Scientist: The target is cytidine deaminase from Kickxellaceae: MFQFTFEEPSDQQSVELVRCSLEARENSHSPYSKLRVGASIRAVGGRIFNGCNIESCSYSPTICAERVAVASAVAAGYTQFEAIAISSDLKDAITPCGVCRQFMREFSKDLPILLVRSDGMVCRTDLTELLPGSFGPDSLDQPHRAV

The starting binder is a nanobody, numbered sequentially along its chain: EVQLVESGGGVVQPGGSLRLSCAASGFTFSKYMMYWYRQAAGIERELIASIFYDGFAIYVDSVKGRFTISRDNSENTMYLQMNSLRAEDTGLYYCARMKSKRLRSPGGSIDDFYYWGQGTLVTVSS

Here is the predicted structure of the unmutated complex.
């Protein structure tokens, strides 16, 4: 189990990302779980892209807030990221699911992640900690064996 | 020594308004997030609002749109403006500050993680 260290975010960039993730959470389509999740990702250059969870009654088409945020950024031409904040309306912070961790890994090995509590405190972690030893694009750079 | 003193509680009718104040001393107020909690009879304290050092505010759903948290860093004071009060808003209202800016794995009572004021009583009755 991860032990979380929580802190009050004090720097302007972190506060803005936390704020955006909490605002994005309000747009959640989660009539089945009643759990609202928001995500905000800051691209290199400062632009922020938001996402919220979108639930399907058939379950498997559901898309998590993190993937909506990343997809929005990529669709706008941004593939390099500085940090992502993830919020929910649960009392304690949540971590991204394994699918979302692998999805983010496509764009960054070590993406900084802010896990946002409902009171505004954060746990700072990164993708290296949450997805250790992960397969990624750099894994495909290894020499191809001829025989 | 950290001190937090709430004031402004009282008795109001449903639909009425109250403004609570929290006077802070013994620390650099402008560098800390601040919190309002409330406690109804027979219930544990519940968070109702948080405010960042720059004034960004977070509310629980039950008070959103009716309550406004604010702060005046020059006066070391936090406020809670409560409008459209309902009977379920009755309780003892506390301001709070985290004892530490960093907290590893909270395993105890919420009382152990915050400095608390004495509370100010709000009663909403007709």
């Amino acid at each position: 189990m991860f032990q979380f260290t929580f802190e009050e975010p004090s720097d302007q960039q972190s506060v803005e990302l936390v704020r955006c993730s909490l605002e994005a959470r309000e747009n959640s389509h989660s009539p089945y779980s009643k759990l609202r999740v928001g995500a905000s990702i800051r691209a290199v250059g400062g632009r922020i892209f938001n996402g919220c969870n979108i639930e399907s009654c058939s379950y498997s088409p559901t898309i998590c807030a993190e993937r909506v945020a990343v997809a929005s950024a990529v669709a706008a031409g941004y593939t390099q990221f500085e940090a992502i904040a993830i919020s929910s309306d649960l009392k304690d912070a949540i971590t991204p699911c394994g699918v979302c961790r692998q999805f983010m890994r496509e764009f960054s090995k070590d993406l900084p992640i802010l896990l946002v509590r409902s009171d505004g405190m954060v746990c700072r972690t990164d993708l290296t900690e949450l997805l250790p030893g992960s397969f990624g694009p750099d894994s495909l750079d290894q020499p191809h064996r001829a025989v | 020594e950290v001190q937090l003193v709430e004031s402004g509680g009282g008795v109001v009718q449903p639909g009425g308004s109250l403004r609570l104040s929290c006077a802070a001393s013994g620390f650099t107020f402008s560098k800390y997030m601040m919190y309002w909690y409330r406690q109804a009879a027979g219930i544990e304290r519940e968070l109702i609002a948080s405010i960042f050092y720059d004034g960004f505010a977070i509310y629980v759903d039950s008070v959103k749109g009716r309550f406004t948290i604010s702060r005046d860093n020059s006066e070391n004071t936090m406020y809670l403006q409560m409008n459209s009060l309902r009977a379920e808003d009755t309780g003892l209202y506390y301001c709070a500050r985290m004892k530490s800016k960093r907290l590893r794995s909270p395993g105890g009572s919420i009382d152990d993680f915050y400095y608390w004021g004495q509370g100010t009583l709000v009663t909403v009755s007709s």

Colleague: All structures and outcomes come from a model that predicts and scores each interface, not from measurements.

Scientist: What does the binder substitution Leu103Arg do in CDR3?

Colleague: It ties by the score, so the starting design remains the reference. The backbone hydrogen bond to target Phe6 survives. Arginine adds contact with that residue but approaches the target's positive Arg117, so gain and repulsion may cancel.

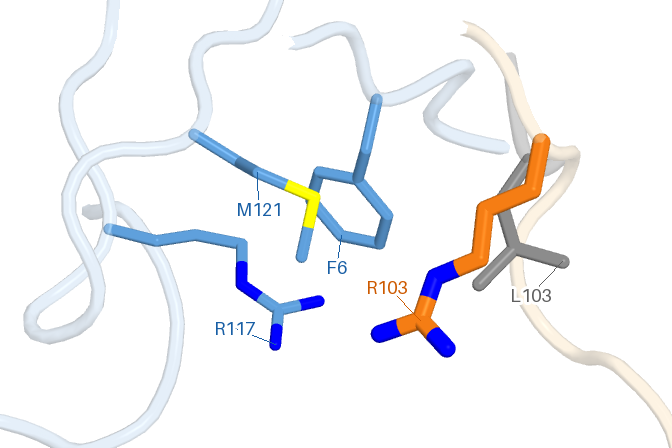
Leu103Arg is shown with the old side chain gray, the new one orange, and target Phe6, Arg117 and Met121 blue. The close-ups each come from a single predicted structure, whose polar contacts are dashed; some don't hold up in repeat predictions, and the text doesn't count them.

Scientist: What about Tyr32Arg with Lys101Arg?

Colleague: The pair is superior by the score and becomes the reference. Tyr32 only grazes target Glu8, whereas Arg32 forms a salt bridge with it. Position 101 keeps its backbone bond to that glutamate, though binder Tyr35 loses its hydrogen bond there. The new charge pairing plausibly helps, but neither substitution is isolated here.

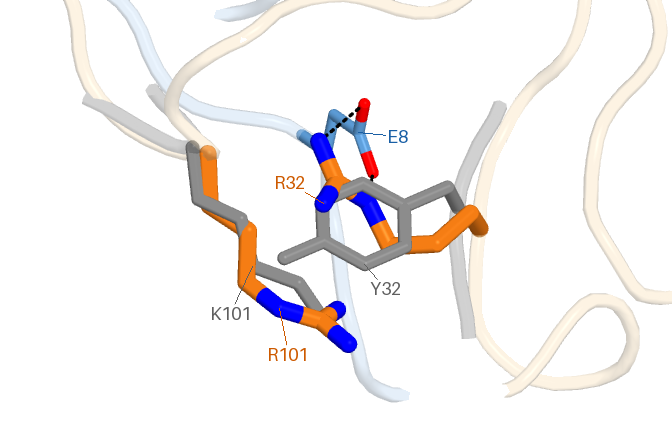
Tyr32Arg and Lys101Arg appear beside target Glu8.

Scientist: How do Phe52Pro, Arg101Gln and Ser105Glu fare?

Colleague: By the score they are far inferior, and the model cannot place the binder reliably. In the reference, Phe52 rests against target Pro9, Val15 and Gly120, while the other two positions bond to the target's backbone. Losing the ring could hollow out a nonpolar contact, though any of the three may contribute.

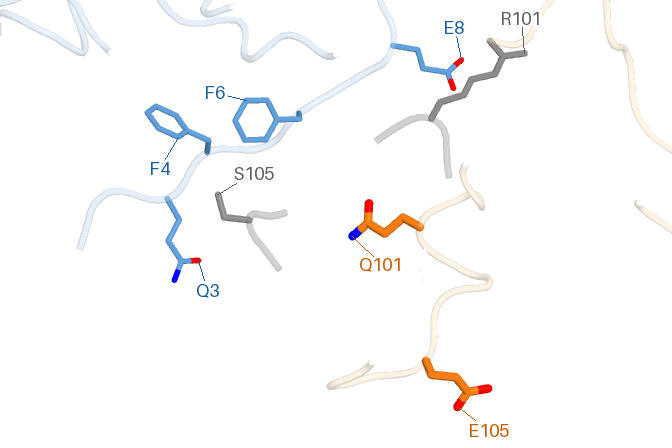
Arg101Gln and Ser105Glu are overlaid on the reference pose near target Gln3, Phe4, Phe6 and Glu8.

Scientist: And Asp54Gly, Ile58Thr and Arg101Tyr?

Colleague: This step is also far inferior, with no dependable pose. Beforehand, Asp54 hardly reaches target Val15, Ile58 leans on target Leu22, and Arg101 bonds to target Glu8 through the backbone. Those contacts do not reveal which change costs most.

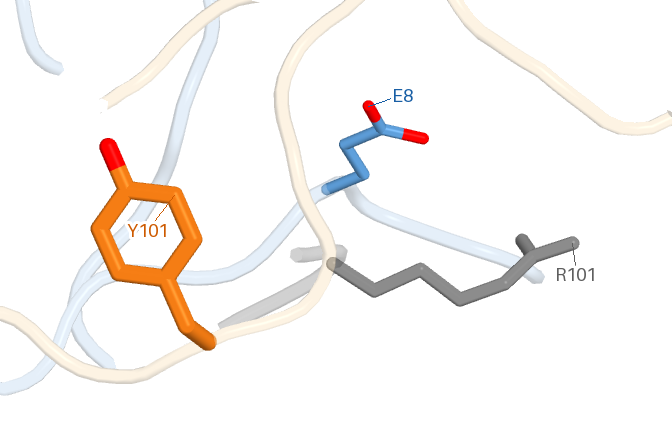
Arg101Tyr is overlaid on the reference pose beside target Glu8.

Scientist: What happens with Tyr35Asp alone, in CDR1?

Colleague: The score rates it far inferior. Tyr35 lightly brushes target Glu8, Asp119 and Met121, and the variant's placement is uncertain. A negative charge beside two acidic residues is probably unfavorable, and the ring may also support the nanobody's own structure.

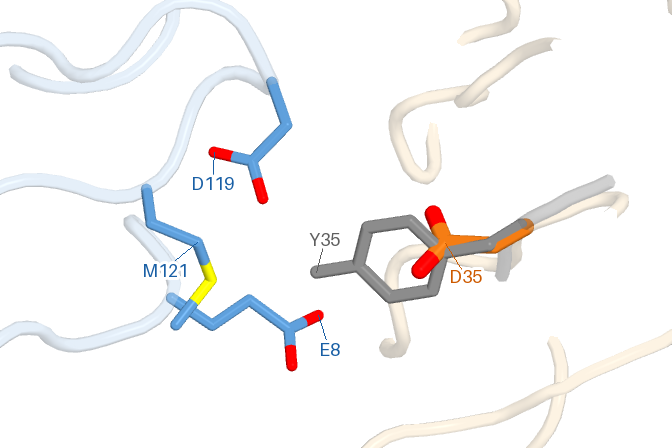
Tyr35Asp is shown with target Glu8, Asp119 and Met121.

Scientist: What comes of Tyr53Phe, Leu103Ile and Phe113Asp?

Colleague: They are superior by the score, and all three carry forward. Without its hydroxyl, residue 53 in CDR2 gives up a hydrogen bond to the backbone of target Ser10, but lies against target Asp11 and Gln12 as well as Ser10 and Val15. Ile103 keeps the backbone bond to target Phe6 and gains contact with target Met121. Position 113 has no lasting target contact either way. Closer nonpolar fit may explain the gain, but credit belongs to the set.

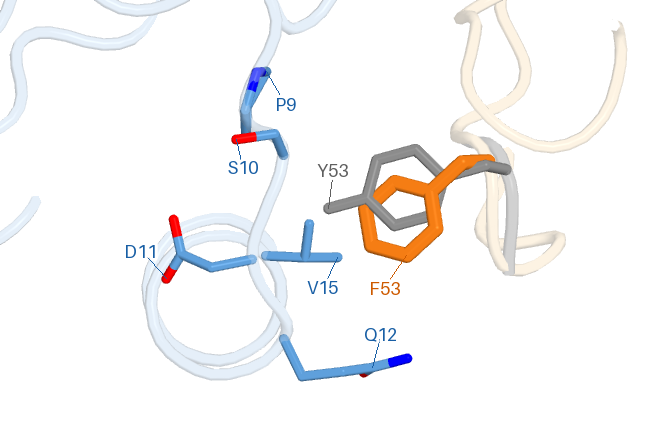
Tyr53Phe appears with target Pro9, Ser10, Asp11, Gln12 and Val15.

Scientist: Where do Phe53Lys, Ile103Arg and Pro106Phe land?

Colleague: They are far inferior to the new reference. Lys53 trades the ring's broad contact for a hydrogen bond to target Ser10, and Arg103 loses both the bond to target Phe6 and the contact with target Met121. Phe106 picks up target Phe4 and Asp92, apparently without compensating. Since Arg103 alone is neutral in the starting design, its effect may depend on context.

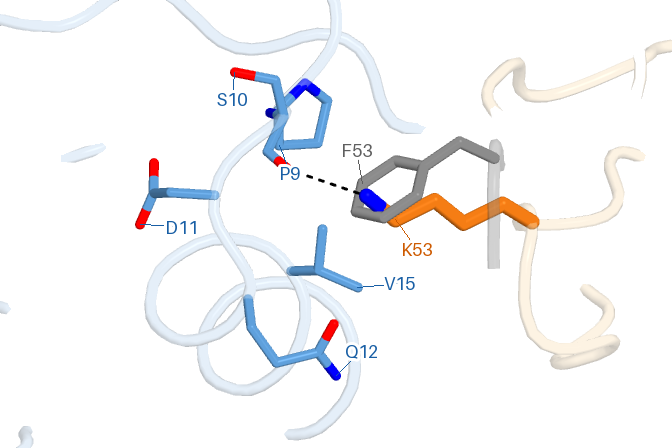
Phe53Lys is drawn against target Pro9 through Gln12 and Val15.

Scientist: How about Phe56Met, Ile103Val and Arg104Glu?

Colleague: The score is essentially unchanged, and the reference stays. Met56 loses target Leu22 and the shorter Val103 loses target Met121, while Glu104 gains a hydrogen bond to target Thr5. New polar contacts along CDR3 may offset the reduced nonpolar contact.

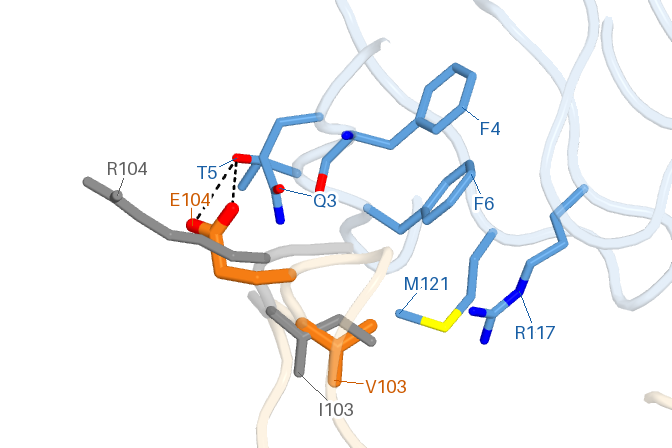
Ile103Val and Arg104Glu appear with target Gln3 through Phe6, Arg117 and Met121.

Scientist: What do Phe56Tyr and Arg102Ser give?

Colleague: They give a design that is inferior by the score. Tyr56 hydrogen-bonds to target Glu23 but leaves target Val15 and Leu22. Ser102 exchanges arginine's contacts with target Thr5 and Glu7 for a backbone bond to target Phe6. The binder shifts, and its Phe52 comes off target Pro9 and Gly120, suggesting that the new bonds do not repay the lost fit.

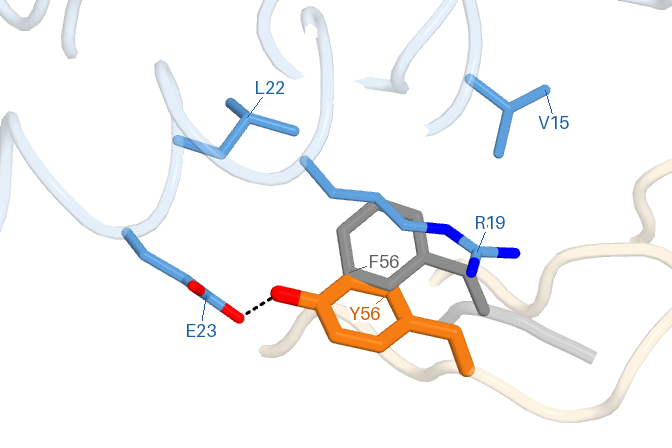
Phe56Tyr is shown beside target Val15, Arg19, Leu22 and Glu23.

Scientist: And Phe53Tyr, Asp54Tyr and Arg102Trp together?

Colleague: That combination scores as far inferior. Tyr53 bonds to the backbone of target Pro9 and Ser10 but gives up target Asp11, Gln12 and Val15. Position 54 moves from target Gln12 to Val15, Trp102 keeps arginine's partners, and binder Ile103 loses target Met121. The added bulk seems to disturb the fit.

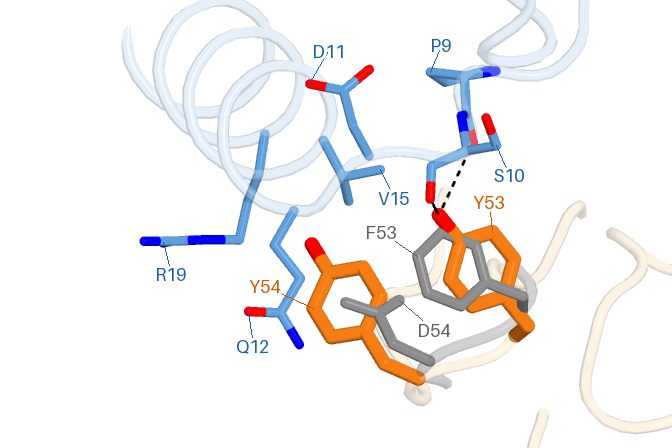
Phe53Tyr and Asp54Tyr appear with target Pro9 through Gln12, Val15 and Arg19.

Scientist: How does Phe52Ser with Phe53Arg compare?

Colleague: It is far inferior by the score, and no trustworthy complex emerges. The two rings cover the target from Pro9 to Gln12, plus Val15 and Gly120. A small polar side chain and a charged one probably cannot replace that cover.

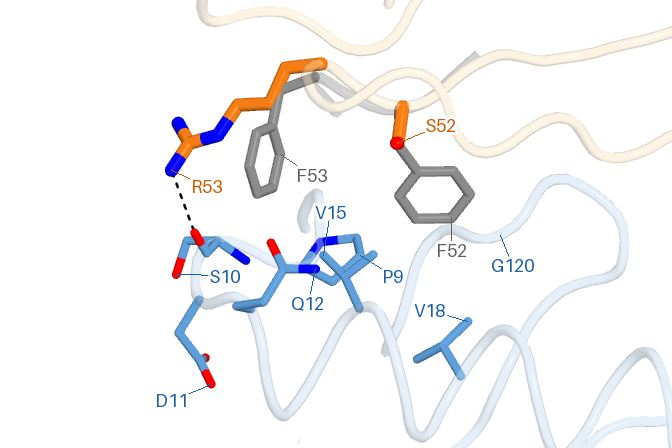
Phe52Ser and Phe53Arg are drawn with target Pro9 through Gln12, Val15, Val18 and Gly120.

Scientist: What about Phe53Leu and Ile103Leu?

Colleague: This step comes out inferior. Leu53 only skims target Pro9 and Ser10, and Leu103 retains its backbone bond but loses target Met121. Both replacements are hydrophobic, so size and shape appear to matter too.

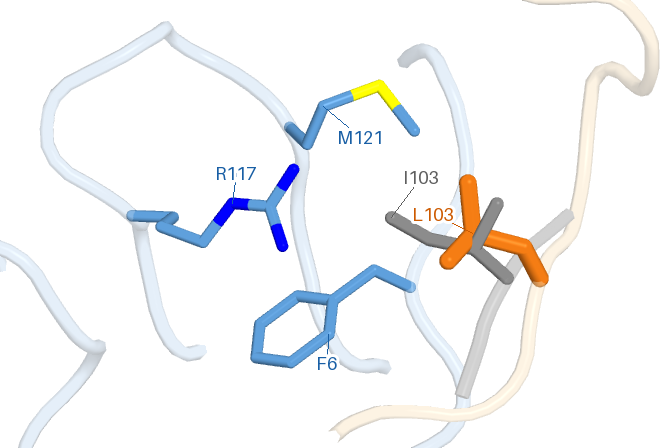
Ile103Leu is shown near target Phe6, Arg117 and Met121.

Scientist: What does Arg101Lys do by itself?

Colleague: It is level with the reference by the score, and Arg101 stays. Lysine keeps the backbone bond to target Glu8 but lacks the salt bridge arginine now makes there. That bridge thus seems dispensable, which points toward Tyr32Arg as the likelier source of the earlier paired gain.

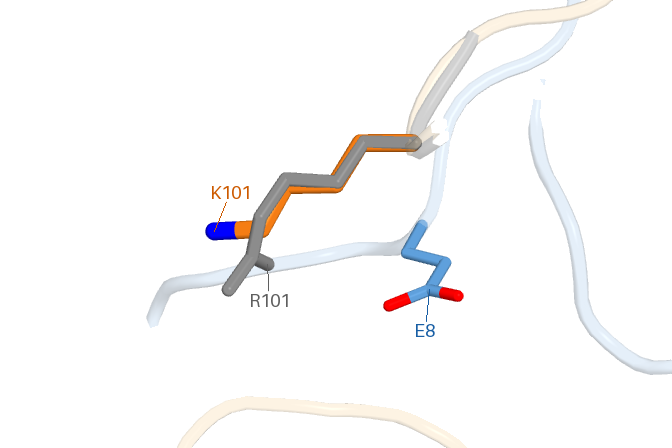
Arg101Lys appears next to target Glu8.

Scientist: And Ile58Gln with Ile103Asp?

Colleague: The result is far inferior. Gln58 still meets target Leu22, but Asp103 lets go of target Phe6 and Met121. The pose moves, and binder Ser50 loses its bond to the backbone of target Asp119. A carboxylate is plausibly a poor match for those nonpolar neighbors of position 103.

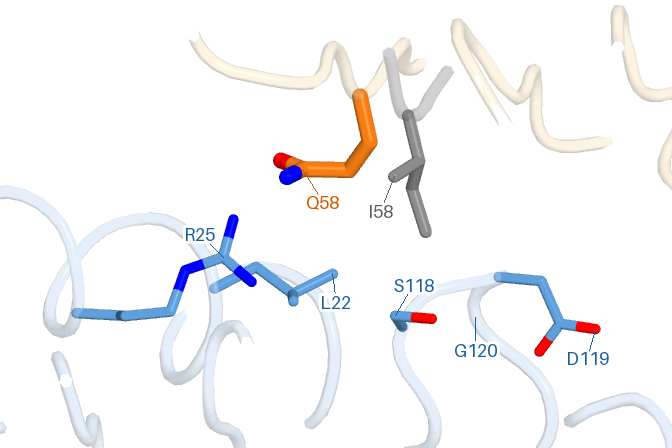
Ile58Gln is shown with target Leu22, Arg25 and Ser118 through Gly120.

Scientist: What follows from Phe52Arg, Arg101Gly and Pro106Leu?

Colleague: By the score, the variant is far inferior, and its binding geometry is unresolved. Arginine brings charge to the position facing target Pro9 and Val15, while glycine may loosen the backbone that pairs with target Glu8. Pro106 has only faint contact beforehand. Their effects cannot be separated.

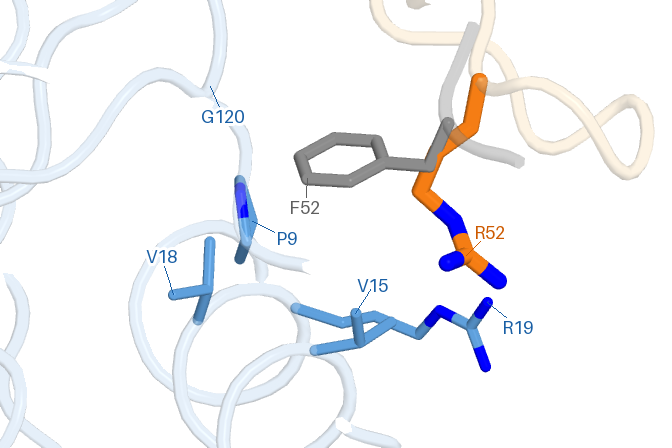
Phe52Arg appears among target Pro9, Val15, Val18, Arg19 and Gly120.

Scientist: How do Phe52Gln, Phe53Gln and Ile103Glu do?

Colleague: They too are far inferior, and the model finds no convincing arrangement. Side chains that cover target Pro9, Val15 and Met121 all become polar, which probably removes much of the benefit of burying these surfaces.

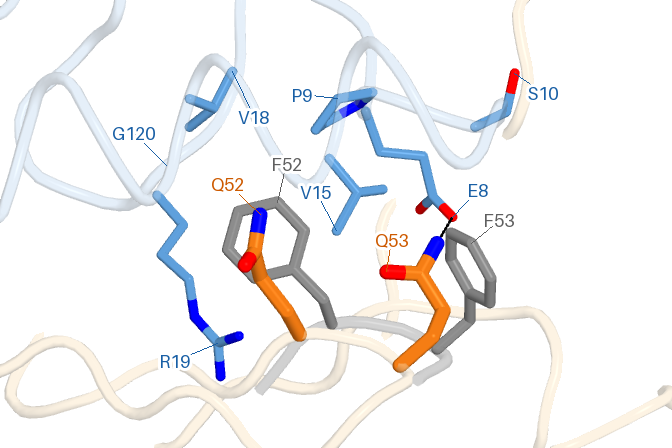
Phe52Gln and Phe53Gln are drawn with target Glu8 through Ser10, Val15, Val18, Arg19 and Gly120.

Scientist: What about Phe52Leu alone?

Colleague: It is superior by the score and becomes the reference. Leucine touches the same target residues, Pro9, Val15 and Gly120. Nearby, binder Met33 reaches target Met121, binder Tyr35 hydrogen-bonds to target Asp119, and binder Phe53 meets target Pro9, although some other contacts lapse. A smaller hydrophobic side chain may let its neighbors settle closer.

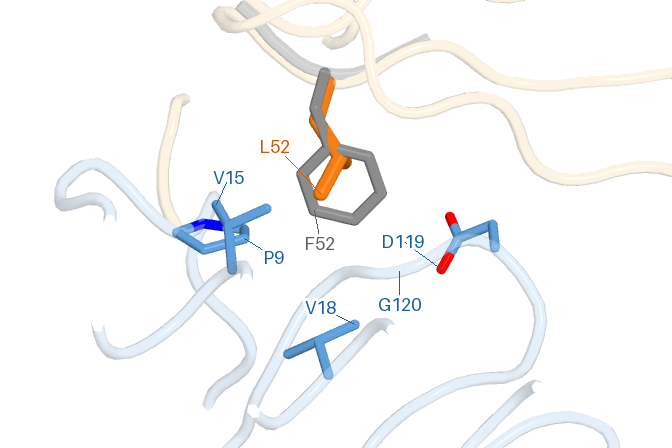
Phe52Leu is shown with target Pro9, Val15, Val18, Asp119 and Gly120.

Scientist: And Arg32Tyr with Leu52Pro?

Colleague: The score marks the pair as far inferior. Tyr32 forfeits the salt bridge to target Glu8, and Pro52 holds only target Val15, losing Pro9 and Gly120. Binder Tyr35 also loses its bond to target Asp119. Either substitution, or both, could be responsible.

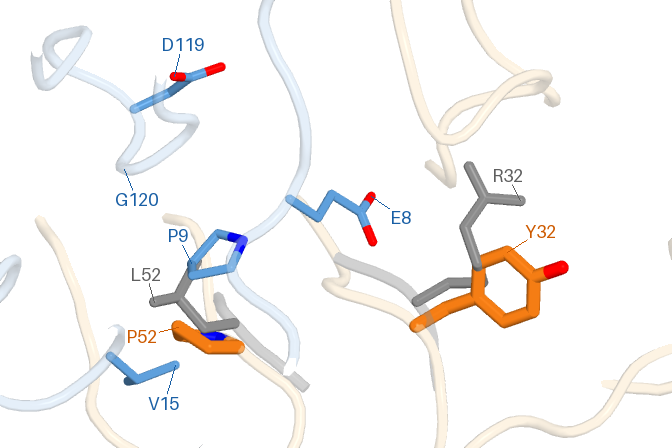
Arg32Tyr and Leu52Pro appear with target Glu8, Pro9, Val15, Asp119 and Gly120.

Scientist: Which design is best overall?

Colleague: The one carrying Tyr32Arg, Phe52Leu, Tyr53Phe, Lys101Arg, Leu103Ile and Phe113Asp. It is far superior to the start by the score, with a confidently predicted interface.

Its sequence is: EVQLVESGGGVVQPGGSLRLSCAASGFTFSKRMMYWYRQAAGIERELIASILFDGFAIYVDSVKGRFTISRDNSENTMYLQMNSLRAEDTGLYYCARMKSRRIRSPGGSIDDDYYWGQGTLVTVSS

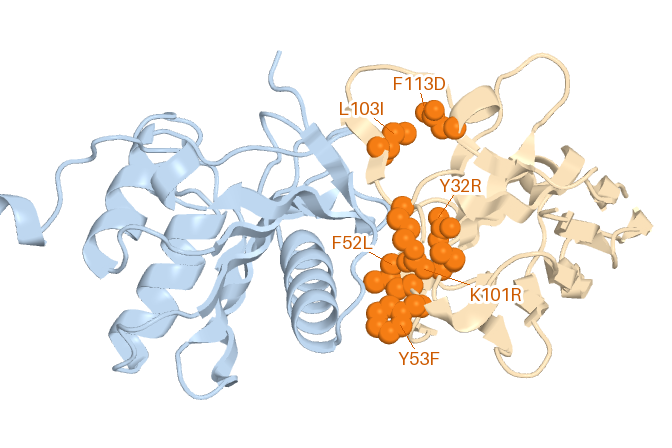
The final complex shows the target in pale blue and the binder in pale orange, with side chains that differ from the start as orange spheres.

Scientist: So what does this target want from a binder?

Colleague: The predictions favor hydrophobic cover over target Pro9 and Val15, with leucine ahead of phenylalanine at binder position 52, and phenylalanine at 53. Binder Phe56 and Ile58 extend that cover along the target helix to Leu22. At the target's acidic residues, they favor binder Arg32 pairing with Glu8, and binder Tyr35 and Ser50 hydrogen-bonding to Asp119.

They also favor a CDR3 whose backbone at 101, 103 and 105 bonds to target Glu8, Phe6 and Phe4. Arginine or lysine serves at 101, and isoleucine at 103 adds contact with target Met121.

They disfavor aspartate at binder position 35. With less certainty, because these substitutions come in groups, they also argue against proline at 52, strongly polar or charged side chains at 52 and 53, and acidic ones at 103.